How does a binder grip a surface made mostly of β-strands? On this bacterial HMA domain-containing protein, hydrophobic side chains lie among charged ones, alongside backbone groups available for hydrogen bonding. A nanobody has to cover the greasy patches while giving the polar groups partners to replace the water they lose.

Target sequence: MTKVVLSVPAIDCEHCEHAVTTALHPLAGVQSVKVDIEAKLVHLEFDEGQLSLAKVKSVLAEEDYPVESVATFR

Starting nanobody: EVQLVESGGGLVQAGGSLRLFCAASGFTLSDYGAAWLRQAPGKRREWVALITDGGNTMYADSVKDRFTISRDNAKNTVSLQMNSLKPEDTAIYFCARLADIVFDLWGQGTQVTVSS

Computed backbone of the complex, before any changes:
Amino acid sequence: MTKVVLSVPAIDCEHCEHAVTTALHPLAGVQSVKVDIEAKLVHLEFDEGQLSLAKVKSVLAEEDYPVESVATFR
Amino acid sequence: EVQLVESGGGLVQAGGSLRLFCAASGFTLSDYGAAWLRQAPGKRREWVALITDGGNTMYADSVKDRFTISRDNAKNTVSLQMNSLKPEDTAIYFCARLADIVFDLWGQGTQVTVSS
């Protein structure tokens, strides 16, 4: 399991939160998606054996929520 | 008791530097992530910099290359070095503990004022 936080500056409302979670939850390997609207951060827990970070970034970019940066948790 | 206490705020001229400190007590800060957030008058609080429990750092674009977050595990502190300060950096700066993506413990905040 890999845990990351993504900065996503386009997030500004509950509609944005819903769009992000709807795009990521169906991806194989996703265990958890949480969004902090005020901070514009997305926490993602996923199985790197099934899903790559590059795919996550691609999916979000196609939905007009490009990832600005990523930090990895222990 | 479990708490975070910020210090180091003050008045500084544009182009100047300031270093903020956040001291944790009642828990081991390196078991968590930590972040600095700020709130300017009339604006929503915004994320500025964070450091994960693994030591990975991330910065908001508005402060990238000017601000540096660091953690001192021996002193149980996190700090924010702020260089090339601009008037738009004027805000109350908060230190927060990051458990997953939840900011579950907050300091009282320290005022930073950047004069033109």

Every structure and change in binding here comes from computation, not measurement. Residues are numbered sequentially along each chain, without an antibody numbering scheme. Mutations are always in the nanobody, and each mutant is built on and compared with the baseline, the best design so far.

What happens with Met58 to Asn and Leu98 to Phe? Met58, in CDR2, lies across the target's Val5, Ser7, Ser69, Val70 and Ala71, while Leu98, in CDR3, touches its Phe73.

Prediction: Binding is expected to weaken sharply, and no reliable pose emerges. A short polar amide may cover methionine's patch poorly, though the bulkier phenylalanine could also be responsible.

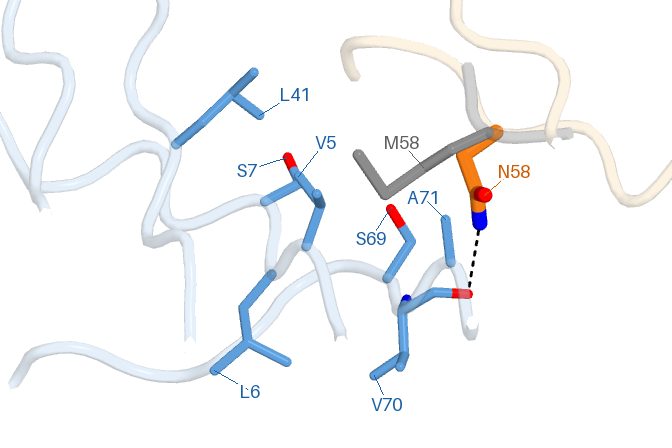
Met58 to Asn near target Val5, Ser7 and Ala71, with the old side chain gray, the new one orange and target residues blue. In every panel, a dashed line is a polar contact in that particular model; the discussion ignores those that don't recur across predictions.

How about Asp53 to Tyr with Leu98 to Met? Asp53, in CDR2, rests against target Arg74 and hydrogen-bonds to its backbone; Leu98 meets neighboring Phe73.

Prediction: By the model, this mutant is far less likely to bind and has no dependable placement. Tyrosine may not reproduce aspartate's compact hydrogen bond, but the two effects cannot be separated.

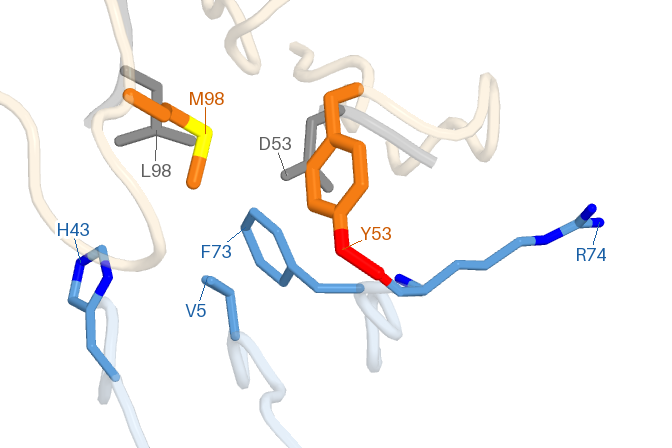
Asp53 to Tyr and Leu98 to Met, with target His43, Phe73 and Arg74.

What does Asp100 to Glu do? This CDR3 aspartate forms a salt bridge with target Lys3.

Prediction: The mutation is predicted to improve binding and joins the baseline. Glu100 pairs with target Lys34 instead and leans on His43. The charge is unchanged, so the extra methylene's reach probably matters.

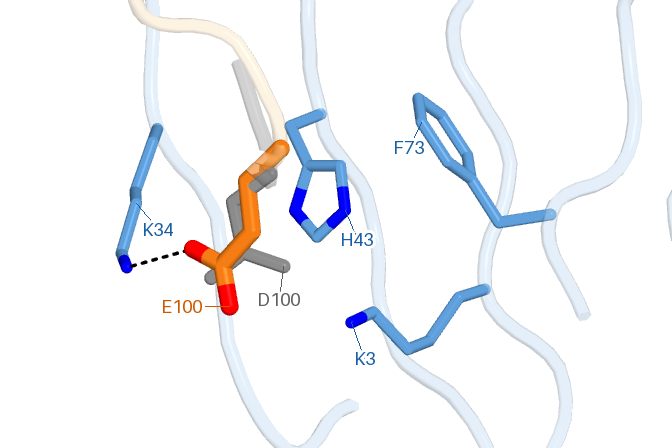
Asp100 to Glu among target Lys3, Lys34 and His43.

What follows from Glu100 to Asn and Ile101 to Leu? Glu100 engages target Lys34 and His43, and its CDR3 neighbor Ile101 touches those plus Val35 and Asp36.

Prediction: Modelled binding is about the same, so the baseline stays. Asn100 only grazes Lys34, and Leu101 keeps Lys34 and His43. New contacts, including binder Leu98 against His43, may offset the lost salt bridge.

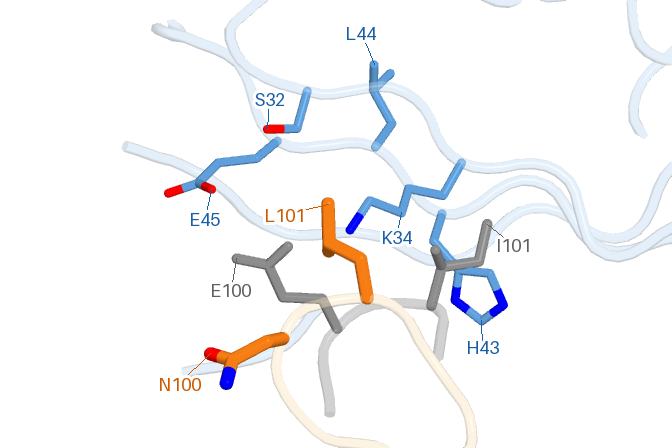
Glu100 to Asn and Ile101 to Leu near target Lys34 and His43, with the old binder overlaid on the new pose.

What comes of Leu50 to Met with Ile101 to Trp? Leu50, in CDR2, sits on target Val5, and Ile101 covers target Lys34 through Asp36 and His43.

Prediction: The pair is predicted to impair binding severely, leaving no trustworthy pose. Tryptophan's rigid double ring may be too big for isoleucine's place, although the change over Val5 could contribute.

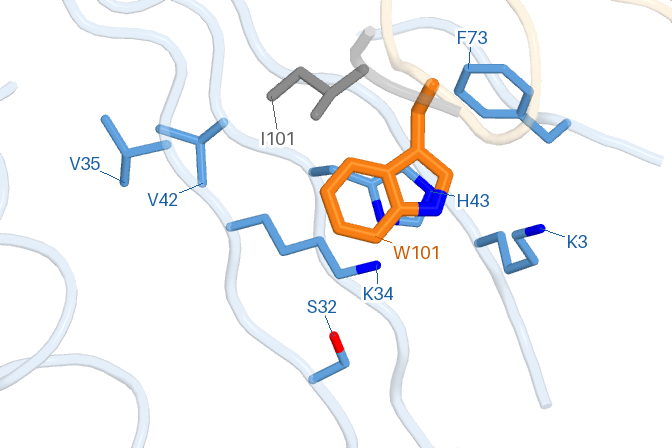
Ile101 to Trp near target Lys34, Val35 and His43, with the mutant overlaid on the baseline's pose.

And Glu100 to Gly with Ile101 to Arg? This removes the acid facing target Lys34 and puts a positive charge where isoleucine meets Lys34 through Asp36 and His43.

Prediction: Computed binding hardly moves, and neither mutation is kept. Gly100 just brushes His43, while Arg101 lies along Lys34 and His43 and hydrogen-bonds to target Ser32. Binder Arg44 also bonds to the backbone of target Asp12. The salt bridge again seems replaceable.

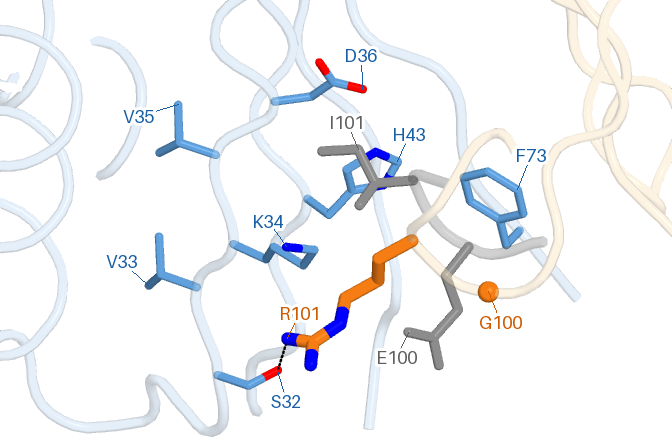
Glu100 to Gly and Ile101 to Arg, with target Ser32, Lys34 and His43.

How do Asn56 to Phe and Phe103 to Tyr fare? Asn56, in CDR2, lies against target Ala71 and Thr72. Phe103, in CDR3, covers target Ala39 and Leu41.

Prediction: This mutant is predicted to bind far worse, and its position on the target is uncertain. A ring at position 56 may crowd the strand, or tyrosine's hydroxyl may sit poorly on a nonpolar patch.

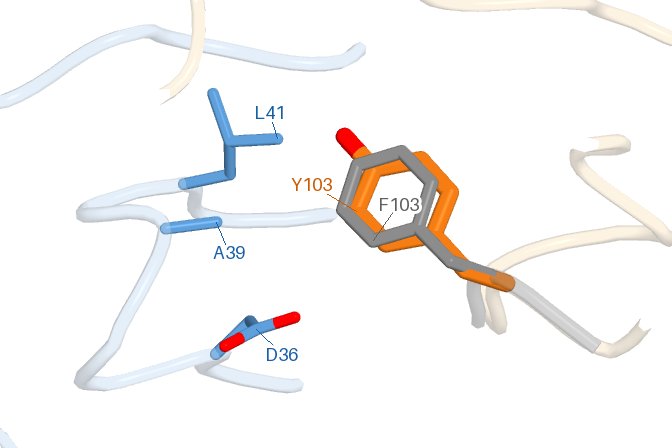
Phe103 to Tyr beside target Asp36, Ala39 and Leu41, with the mutant overlaid on the baseline's pose.

What about Gly54 to Ser with Ile101 to Thr? Gly54, in CDR2, only skims target Arg74, while Ile101 still spans target Lys34 through Asp36 and His43.

Prediction: Binding is expected to be essentially unchanged, and the baseline stands. Ser54 and binder Asn56 each gain a hydrogen bond to the backbone of target Thr72, and Thr101 retains Lys34 and His43. The added bonds may do little more than repay the cost of shedding water.

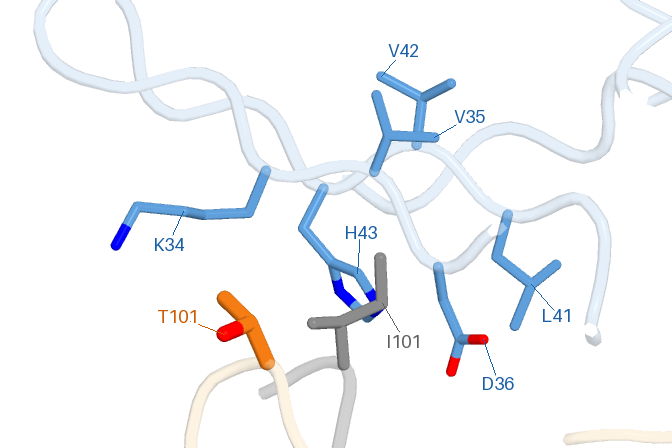
Ile101 to Thr near target Lys34, Val35, Asp36 and His43.

What if the same positions take Gly54 to Ala and Ile101 to Pro? Again, the glycine is at the edge of target Arg74, and the isoleucine lies over target Lys34 through Asp36 and His43.

Prediction: Together they are predicted to strengthen binding, and both enter the baseline. Ala54 nestles against target Phe73 and Arg74. Pro101 keeps Lys34 and His43 and adds a backbone hydrogen bond to His43, which Glu100 now hydrogen-bonds as well. Both mutations restrict the backbone, so they may hold the loops in a suitable shape, though neither can be credited alone.

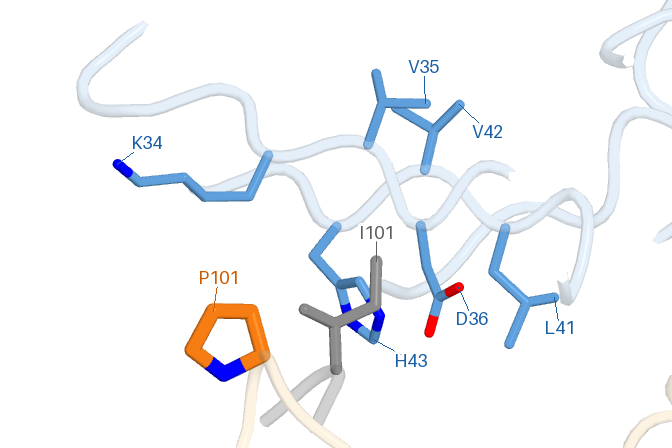
Ile101 to Pro, with target Lys34, Val42 and His43.

Where do Asp53 to Gly and Tyr59 to Ile lead? Asp53 bonds to the backbone of target Arg74, and Tyr59, further along CDR2, makes a backbone hydrogen bond with target Ser69.

Prediction: The model finds binding much less likely and cannot settle on a pose. Glycine removes the side chain that held Arg74 and may loosen the loop, while β-branched isoleucine could disturb the backbone contact at Ser69.

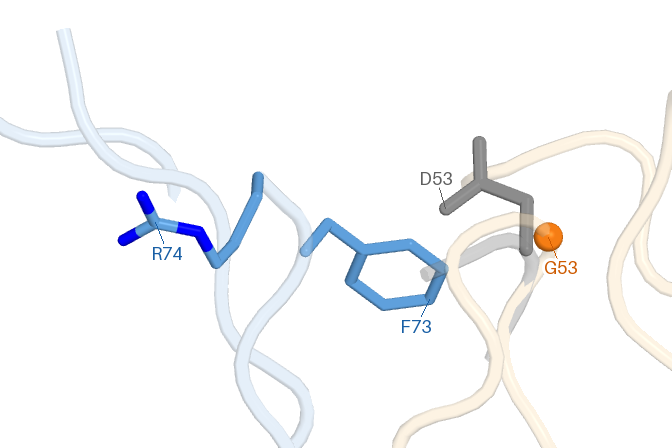
Asp53 to Gly beside target Phe73 and Arg74.

What is the effect of Thr52 to Tyr and Leu98 to Tyr? Thr52, in CDR2, fits against target Ala71, Thr72 and Phe73 and hydrogen-bonds to the Thr72 backbone. Leu98 now touches both His43 and Phe73 on the target.

Prediction: These mutations are predicted to weaken binding greatly, with no convincing arrangement of the complex. Both positions border Phe73, and there is probably too little room around it for two more rings.

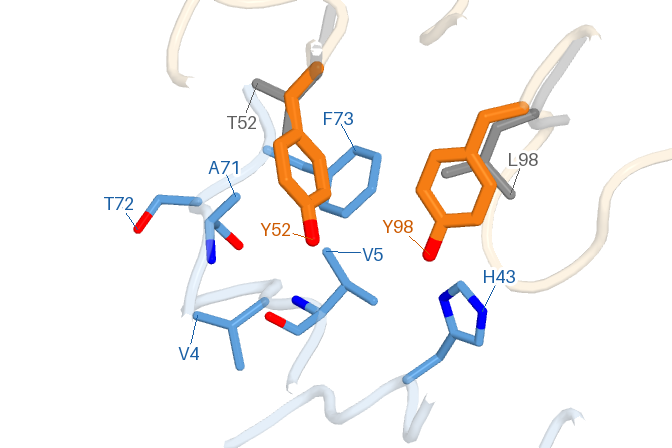
Thr52 to Tyr and Leu98 to Tyr around target His43, Thr72 and Phe73, with the mutant overlaid on the baseline's pose.

How does the site respond to Leu98 to Glu with Phe103 to Trp? Leu98 offers a nonpolar surface to target His43 and Phe73, as Phe103 does to target Leu41.

Prediction: The mutant is predicted to bind much worse. Yet Glu98 keeps leucine's partners, forms a salt bridge with target Lys3 and hydrogen-bonds to His43, while Trp103 stays on Leu41 and bonds to target Asp36. Those contacts do not explain the drop. Burying a charge beside Phe73 may be costly, and binder Glu100 loses its Lys3 contact and His43 hydrogen bond, ending up near the like charge of target Glu45.

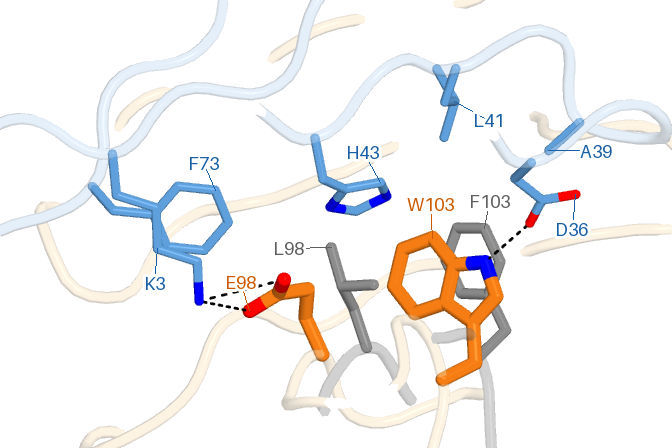
Leu98 to Glu and Phe103 to Trp, with target Lys3, Asp36, Leu41, His43 and Phe73.

What do Tyr59 to Asp and Phe103 to Leu bring? Tyr59 has its backbone bond to target Ser69, and Phe103 rests on target Leu41.

Prediction: They are predicted to impair binding. Neither new residue keeps a stable contact, and the backbone bond between binder Asp61 and target Glu68 disappears, although binder Arg44 gains a salt bridge with target Glu38. Leucine may be too short to reach Leu41, and tyrosine may have helped position the backbone around it.

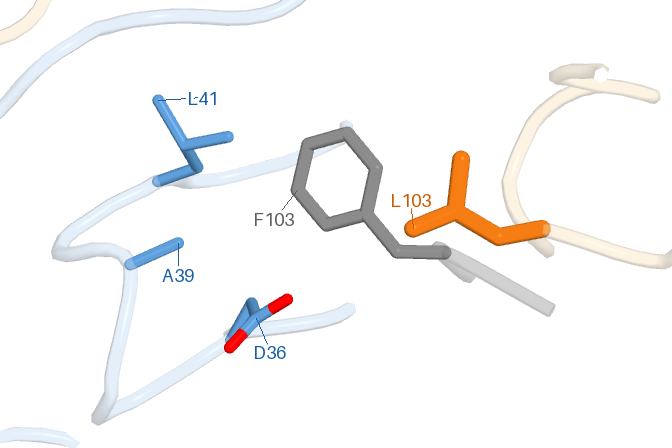
Phe103 to Leu near target Asp36, Ala39 and Leu41.

What does Thr52 to Arg do alone? The threonine is tucked against target Ala71 through Phe73, bonded to the backbone of Thr72.

Prediction: Binding becomes far less likely, by the model, and no clear pose remains. Here the loss belongs to one position. As with the earlier tyrosine, a large side chain probably cannot fit where threonine sits.

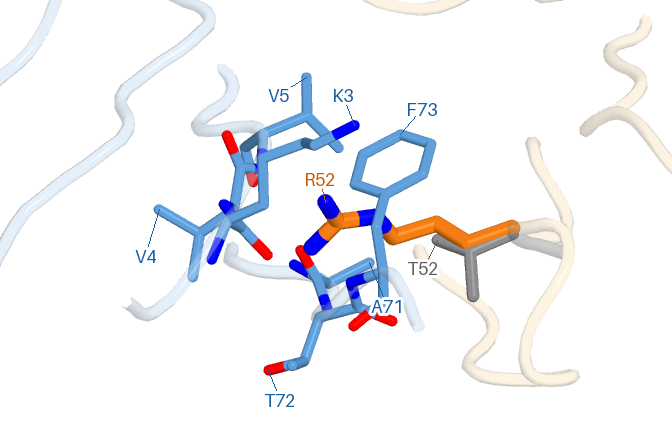
Thr52 to Arg near target Val5, Ala71, Thr72 and Phe73, with the mutant overlaid on the baseline's pose.

How about Gly33 to Ala with Asn56 to Ser? Gly33, in CDR1, has no lasting contact with the target, while Asn56 hydrogen-bonds to the backbone of target Thr72.

Prediction: This mutant is predicted to bind better and becomes the baseline. Ala33 reaches target Phe73. Ser56 preserves the hydrogen bond while settling against target Ala71 and Thr72, and binder Glu100 gains a salt bridge with target Lys3. The added methyl may fill a small gap, the shorter polar side chain may fit more closely, or both.

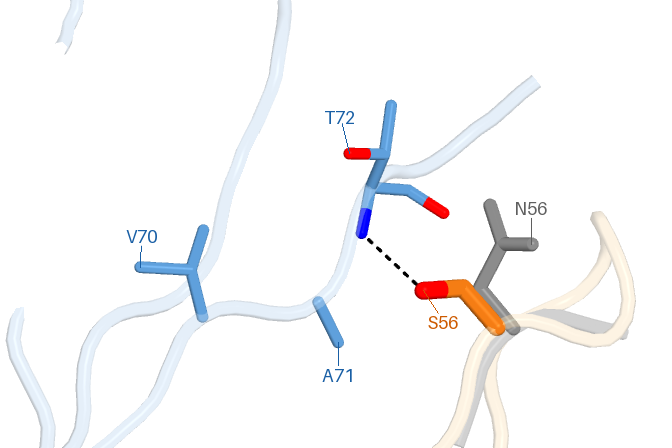
Asn56 to Ser alongside target Val70, Ala71 and Thr72.

What happens with Ala99 to Arg and Val102 to Lys? Neither of the old CDR3 residues touches the target consistently.

Prediction: The pair is predicted to improve binding, and both are carried forward. Lys102 lies against target Asp36 and forms a salt bridge with it, while Arg99 still finds no regular partner. The new charge pair is a plausible cause, but contacts also shift around binder Tyr59 and Glu100, and an indirect role for Arg99 cannot be excluded.

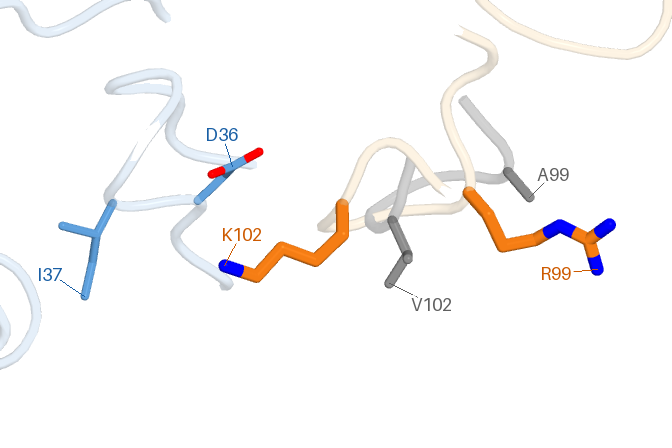
Ala99 to Arg and Val102 to Lys, with target Asp36 and Ile37.

What comes of Tyr59 to Leu with Phe103 to Tyr? In the baseline, Tyr59 makes its backbone bond to target Ser69 and Phe103 covers target Leu41.

Prediction: The mutations are predicted to weaken binding sharply. Both new residues lose their hold on the target, binder Asp61 loses its backbone bond to target Glu68, and Glu100 its salt bridge with target Lys3. The resemblance to the earlier mutant at these positions suggests that at least one of the original rings helps seat the nanobody.

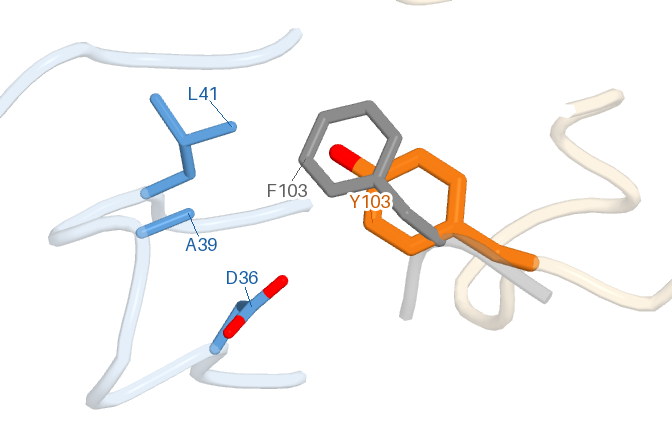
Phe103 to Tyr near target Asp36, Ala39 and Leu41.

The best design overall carries Gly33 to Ala, Gly54 to Ala, Asn56 to Ser, Ala99 to Arg, Asp100 to Glu, Ile101 to Pro and Val102 to Lys. It is predicted to bind far better than the starting nanobody, and its interface is modelled with confidence.

Final nanobody: EVQLVESGGGLVQAGGSLRLFCAASGFTLSDYAAAWLRQAPGKRREWVALITDAGSTMYADSVKDRFTISRDNAKNTVSLQMNSLKPEDTAIYFCARLREPKFDLWGQGTQVTVSS

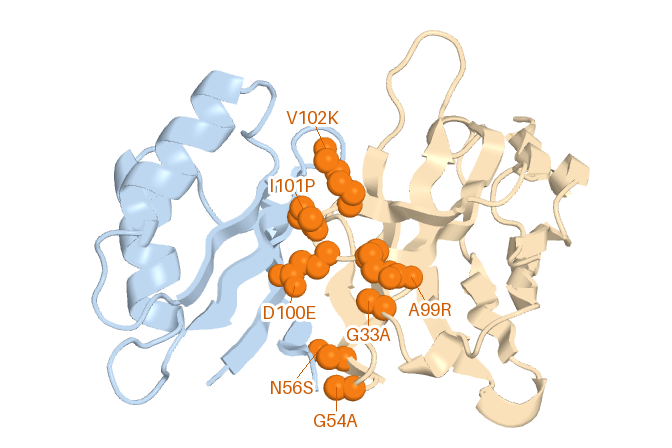
The final complex, with the target pale blue, the nanobody pale orange and the side chains that differ from the start as orange spheres.

So what does this target want? Along its stretch from Glu68 to Arg74, the predictions favor a close fit with hydrogen bonds to the backbone. The nanobody supplies compact residues at Thr52, Asp53, Ala54 and Ser56, followed by backbone bonds from Tyr59 and Asp61. The greasy patches take nonpolar cover: Met58 over target Val5 and Val70, Ala33 and Leu98 around target Phe73, and Phe103 with framework Trp47 on target Leu41.

In CDR3, the predictions favor charges with enough reach, with Glu100 toward target Lys3 and Lys34, and Lys102 toward target Asp36. Pro101 sits between them on target His43, although positions 100 and 101 tolerate several alternatives.

The clearest thing to avoid is bulk at position 52. Large rings at 53, 56 or 101, and every replacement tried for Leu50, Asp53, Met58, Tyr59, Leu98 or Phe103, also come with weaker predicted binding, though always in paired mutants where blame is uncertain. On this surface, the predictions favor small adjustments in fit, and extra polar contacts alone are no guarantee of a gain.